User: The target is a PadR family transcriptional regulator from Alteromonadaceae, and the binder is a nanobody. Where do they meet?

Target sequence: MISKELNAAISNMLVLAVLRKGPSYGYDIQRRIKMQSDGILDWTEGMLYPVLHRLEKNGFVEARWGEAETGRKRKYYHLLPAGEQHLGEAIDAWYTVSDVLINLTEGE

Starting nanobody: QVQLVESGGGLVQAEGSLRLSCLVSGDISNPWYMGWYRQAPGKQREFVARILPFDYMSYADSVRGRFTISKDNSKKTLYLQMGSLQPEDTAVYYCRLGSSRTYWGQGTQVTVSS

Backbone model:
Amino acid sequence: MISKELNAAISNMLVLAVLRKGPSYGYDIQRRIKMQSDGILDWTEGMLYPVLHRLEKNGFVEARWGEAETGRKRKYYHLLPAGEQHLGEAIDAWYTVSDVLINLTEGE
Amino acid sequence: QVQLVESGGGLVQAEGSLRLSCLVSGDISNPWYMGWYRQAPGKQREFVARILPFDYMSYADSVRGRFTISKDNSKKTLYLQMGSLQPEDTAVYYCRLGSSRTYWGQGTQVTVSS
């Protein structure tokens, strides 16, 4: 079980990482994060959409309406250049903190 | 069994260049982390450079602009091109690789004379 605090801290980075691989829509983003975490990160729509809104407000992603192959209209989120830069900084910070933790615990 | 073998270290004059290699042997799937660290005598091991997911690259401030990290997936090799070397760069250089677990090489000595 991942704490709410840790989940909130990583949420932007995980959504941006999904979108770095290509535009996606809410259900698909949800599904990919759940699958990649072996079900540990089972986000609801109520948890995901505030993250997407915040990312949009901050200029990291933008939403565009598009159609799936079935003709169904879906809101696709696209990673913007500022979002890609933010993702890179977040990943670098994550591994920096990981190195500090490793050094403090000695046990590499 | 995965092993990391560094090579390319040696004695070099100040302002010289060296290229370190780290050969990955064994079967390692989808590493998250490929990087270089160094340790000078009597000092703690310190970060030098790394390649992160999506090929984002990061460098310690002390080496930025002088060192370049790269990889060649077909040769299973991680590289560190070191330029404008100074005596302060003298250290044992270690390659590090992370996936389901962390792997370290045995290190290669770099000695920069004035």

Advisor: On a helical surface where hydrophobic target residues L87, I91 and Y95 lie beside acidic D92 and D99. The nanobody's CDR2 covers much of the hydrophobic patch, while its R50 and R96 pair with the acids. Every structure and outcome here is predicted, and none is measured. Numbering is sequential along each chain, not an antibody scheme.

User: In the first round, do P53→R and F54→Y in CDR2, with R96→K in CDR3, make the binder stick better?

Advisor: No, predicted binding is far worse. Originally, binder P53 rests on target Y95, F54 nestles among A17, R20, K21, L87 and I91, and R96 pairs with D99. The variant has no reliable pose, and no single mutation can be blamed.

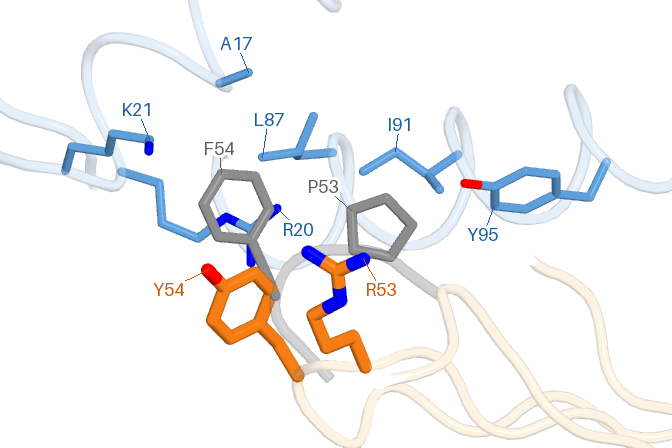
F54→Y and P53→R, with old side chains gray, new ones orange, and target residues including R20, I91 and Y95 blue. In every panel, a dashed line is a polar contact in that particular model; the discussion ignores those that don't recur across predictions.

User: Does the T102→S variant, in CDR3, lose affinity?

Advisor: No, predicted affinity is about the same. Neither small hydroxyl side chain touches the target steadily. The starting design remains the current lead.

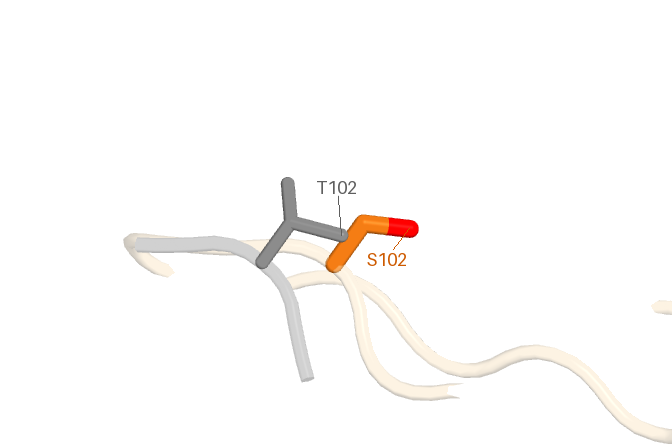
T102→S, with no target residue near enough to draw.

User: F54→P alone would impair recognition. True?

Advisor: True, predicted recognition is severely impaired, and the binder cannot be placed confidently. Proline removes the aromatic ring lying against target L87, I91 and their neighbors and restricts the CDR2 backbone, either of which could explain the loss.

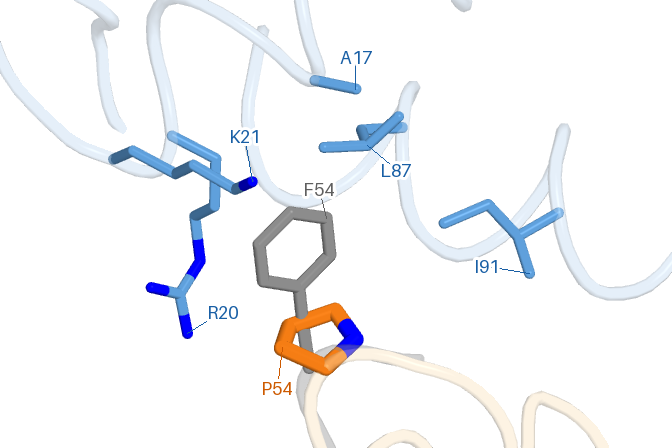
F54→P laid onto the earlier pose, beside target A17, R20, K21, L87 and I91.

User: Before I order L52→V, F54→Y and Y56→G together in CDR2, do they hurt binding?

Advisor: Yes, predicted binding suffers greatly. In the current lead, L52 contacts target I91, D92 and Y95, while Y56 covers E84, L87, G88 and I91 and hydrogen-bonds to the E84 backbone. No dependable pose remains. Shrinking both probably strips away packing, and the new hydroxyl at binder position 54 may fit poorly.

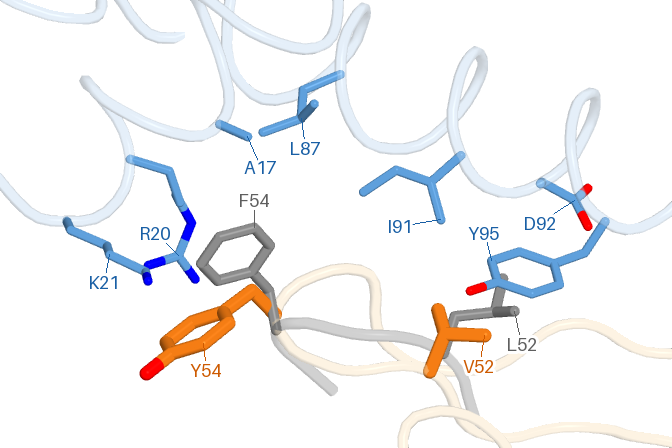
F54→Y and L52→V laid onto the earlier pose, near target R20, L87, I91, D92 and Y95.

User: Is the effect of W32→L, Y33→F and M34→I in CDR1 positive, negative or null?

Advisor: Essentially null for predicted affinity, so they are not kept. Binder L32 leans on target Y95, which tryptophan only grazes, and F33 preserves tyrosine's contact with Y95. Position 34 makes no steady contact either way.

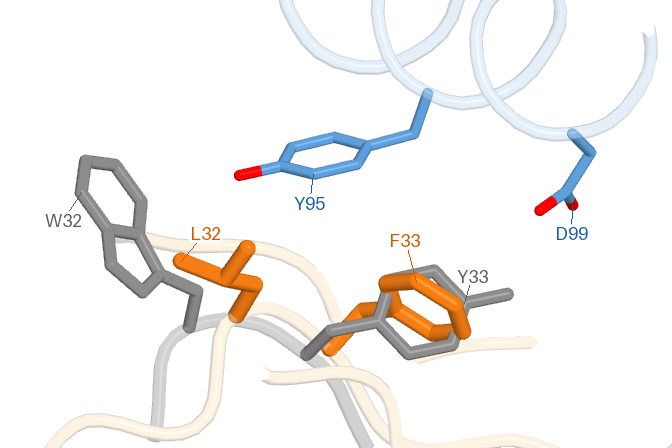
Y33→F and W32→L beside target Y95 and D99.

User: Does Y33→I make the binder stick better?

Advisor: No, predicted binding stays roughly where it is, and the current lead stands. Isoleucine still meets target Y95, suggesting that this contact needs no aromatic ring. Binder R50 loses its salt bridge to D92 without an evident net cost.

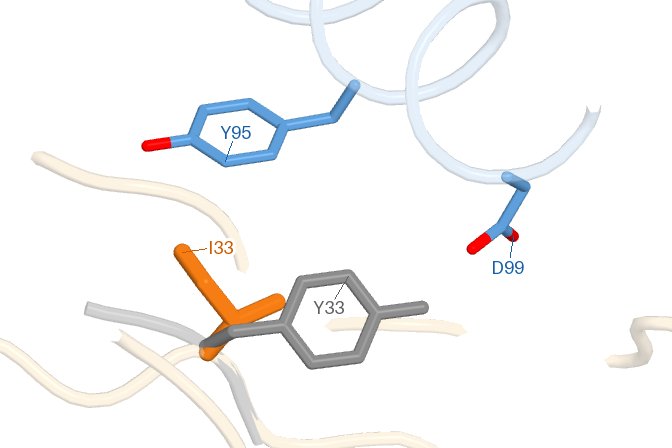
Y33→I beside target Y95 and D99.

User: Does G98→R in CDR3 lose affinity?

Advisor: No, it gains predicted affinity and joins the current lead. Glycine has no steady contact, whereas arginine forms a salt bridge with target D99. Binder Y33 also gains contact with D99, while framework Y37 loses its hydrogen bond there. The added charge pairing probably outweighs that loss.

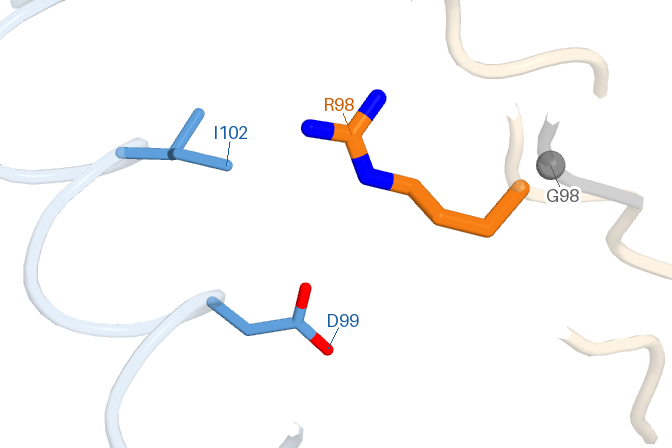
G98→R near target D99 and I102, with the old binder laid onto the new pose.

User: Y33→P in CDR1, with F54→I and S58→N in CDR2, would impair recognition. True?

Advisor: True, modelled recognition falls sharply. In the current lead, Y33 hydrogen-bonds to target D99 and S58 to D92, while F54 sits against the hydrophobic patch. The variant has no trustworthy pose, but losing two aromatic rings plausibly contributes.

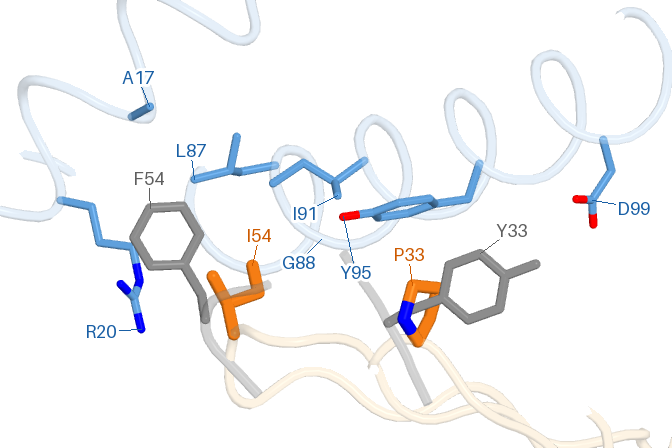
F54→I and Y33→P with target residues including L87, I91, Y95 and D99.

User: Would Y33→M, P53→S and R96→V, one in each CDR, hurt binding?

Advisor: Yes, predicted binding suffers badly. Binder M33 keeps target Y95 but not D99, S53 gives up proline's contacts with I91 and Y95, and V96 cannot form arginine's salt bridge to D99. The pose shifts, and new framework contacts, Y37 with target D99 and Q44 with N103, apparently fail to compensate.

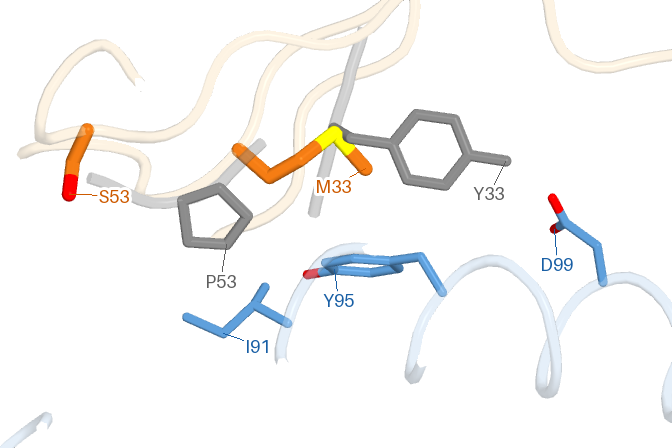
Y33→M and P53→S near target I91, Y95 and D99.

User: Is the effect of Y33→F with Y56→F positive, negative or null?

Advisor: Positive for predicted affinity, and both mutations are carried forward. In the current lead, Y56 touches only target G88, whereas F56 also reaches E84, L87 and I91. Binder F33 lies against Y95 and D99 without tyrosine's hydrogen bond. Elsewhere, W32 and R98 reach target I102, R98 hydrogen-bonds to N103, and R50 loses its D99 salt bridge. Shedding the hydroxyls may let the rings settle better, though their contributions are not separated.

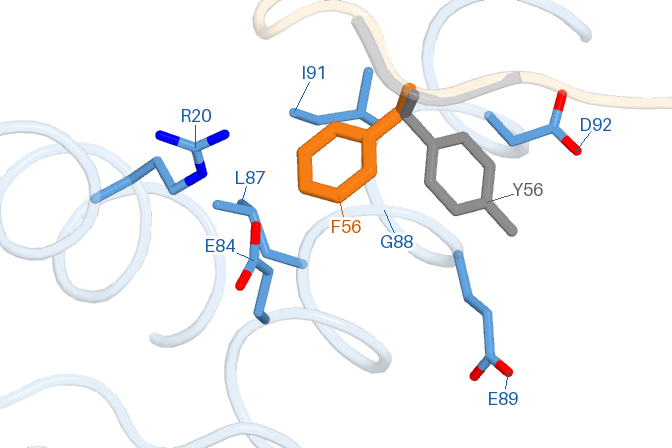
Y56→F among target residues including E84, L87, G88 and I91.

User: Do W32→F and M34→I in CDR1, plus T102→S in CDR3, make it stick better?

Advisor: Yes, predicted binding improves, and this becomes the current lead. Binder F32 touches target Y95 and I102 just as tryptophan does, and binder positions 34 and 102 still make no steady contact. The contacts do not explain the gain or single out a mutation.

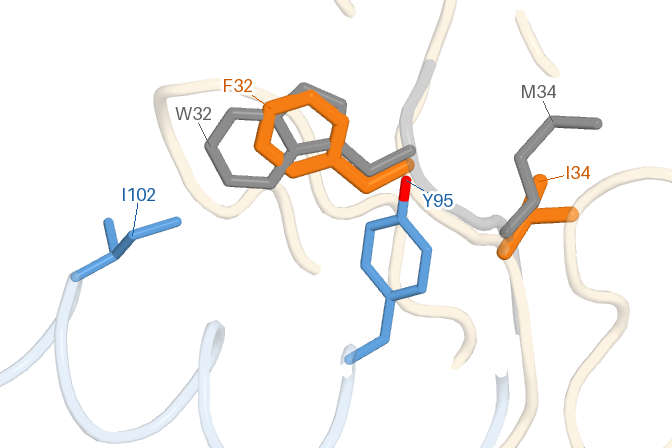
W32→F and M34→I with target Y95 and I102.

User: Does the R50→F variant, in CDR2, lose affinity?

Advisor: Yes, much of the predicted affinity is lost. Arginine forms a salt bridge with target D92 and hydrogen-bonds to its backbone and to T96. Phenylalanine can supply none of these, which probably explains why no convincing pose emerges.

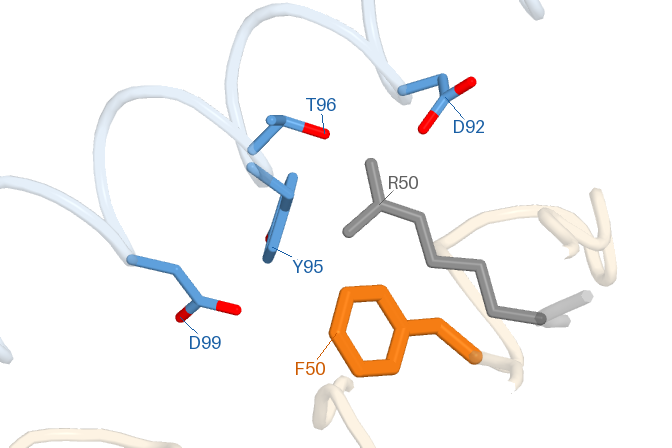
R50→F near target D92, Y95, T96 and D99.

User: S58→N alone would impair recognition. True?

Advisor: True, recognition is predicted to weaken. Asparagine keeps serine's hydrogen bond to target D92 and also presses against it, so no lost contact accounts for the result. The larger side chain may crowd this spot.

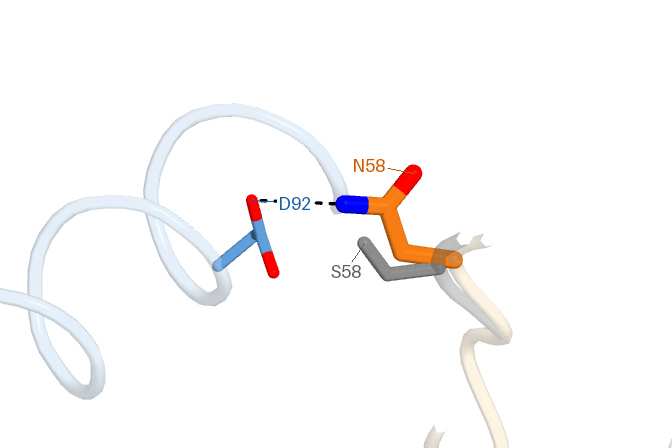
S58→N beside target D92.

User: Before I order F54→L with F56→W, do they hurt binding?

Advisor: Yes, predicted binding suffers. Binder L54 retains target R20, L87 and I91 but loses A17 and K21. W56 trades E84, L87 and I91 for Q85, E89 and a hydrogen bond to the G88 backbone. Binder L52 also loses I91, so thinner coverage of the hydrophobic patch is a likely cause.

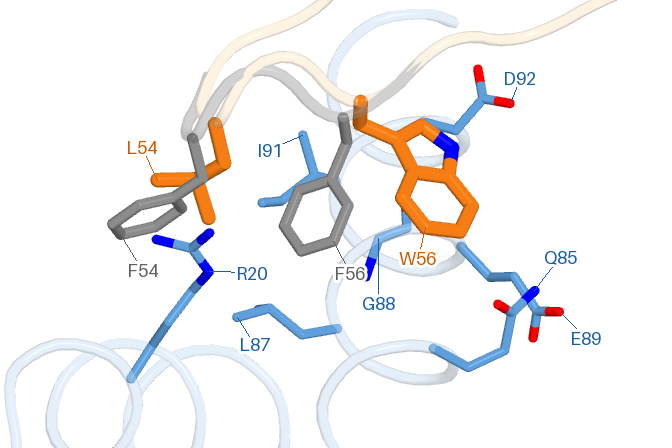
F56→W and F54→L with target residues including Q85, L87, G88, E89 and I91.

User: Is the effect of I28→T in CDR1 with P53→V in CDR2 positive, negative or null?

Advisor: Negative for computed affinity. Valine keeps proline's contact with target I91 but loses Y95, while binder position 28 has no steady contact either way. Proline's packing or its hold on loop shape may matter, though an indirect effect of I28→T remains possible.

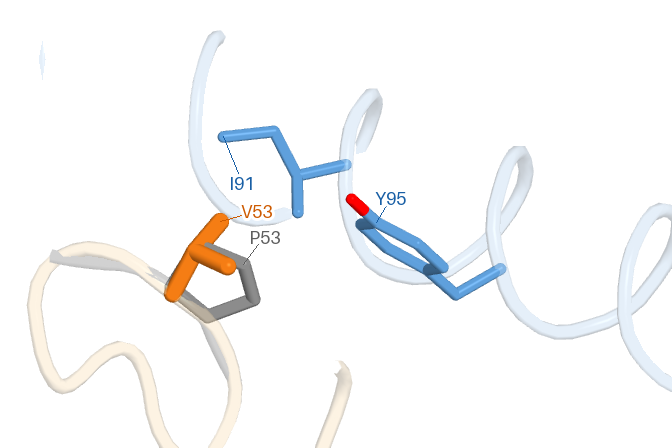
P53→V beside target I91 and Y95.

User: Do F32→V in CDR1, with F56→H and S58→F in CDR2, make it stick better?

Advisor: No, predicted binding is much worse, with no reliable placement. Valine offers less surface to target Y95 and I102, histidine brings polarity toward L87 and I91, and phenylalanine cannot replace serine's hydrogen bond to D92. Any of these could contribute.

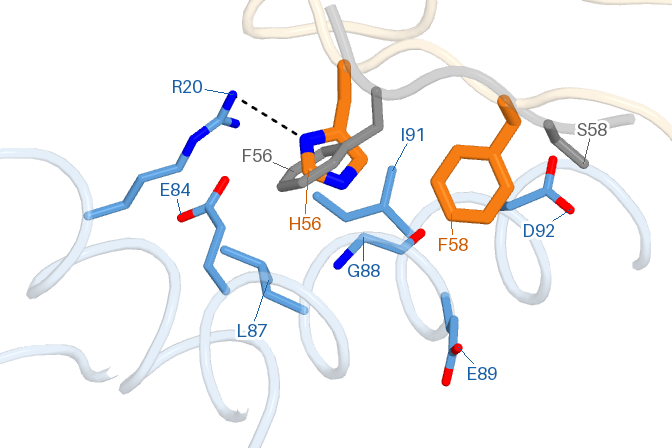
F56→H and S58→F with target residues including E84, L87, I91 and D92.

User: Does L52→K in CDR2 lose affinity?

Advisor: Yes, predicted affinity drops steeply. Leucine lies against target I91, D92 and Y95, and the lysine variant has no well-defined pose. Although D92 is acidic, burying a charge between its hydrophobic neighbors probably costs more than pairing could return.

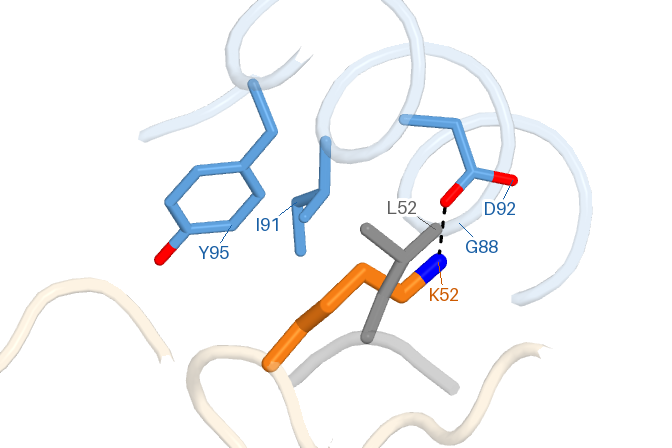
L52→K near target G88, I91, D92 and Y95.

User: Which design is best overall?

Advisor: The one carrying W32→F, Y33→F, M34→I, Y56→F, G98→R and T102→S. It is predicted to bind far better than the start, with a confidently modelled interface.

Final sequence: QVQLVESGGGLVQAEGSLRLSCLVSGDISNPFFIGWYRQAPGKQREFVARILPFDFMSYADSVRGRFTISKDNSKKTLYLQMGSLQPEDTAVYYCRLRSSRSYWGQGTQVTVSS

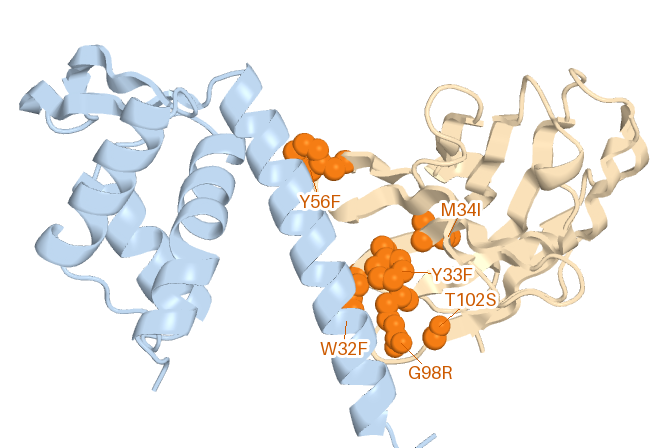
The whole final complex, with the target pale blue, the binder pale orange and side chains that differ from the start as orange spheres.

User: What does this target want from a binder?

Advisor: The predictions favor hydrophobic packing flanked by partners for the target's acids. Binder L52, P53, F54 and F56 cover the patch around target L87 and I91, with F54 reaching A17, R20 and K21. Binder F32 and F33 cover target Y95, and these positions appear more tolerant, accepting leucine and isoleucine respectively in the starting background.

For the polar contacts, the predictions favor arginine at binder position 50 against target D92 and T96, a small serine at 58 against D92, and arginines at 96 and 98 against D99. Of the retained mutations, only G98→R shows a benefit on its own.

They disfavor lysine at binder position 52, proline at 54, phenylalanine at 50 and enlarging S58. Every variant replacing P53, F54 or R96 also fares worse, though mostly alongside other mutations. Positive charge appears useful where it reaches an acid without disturbing the hydrophobic center.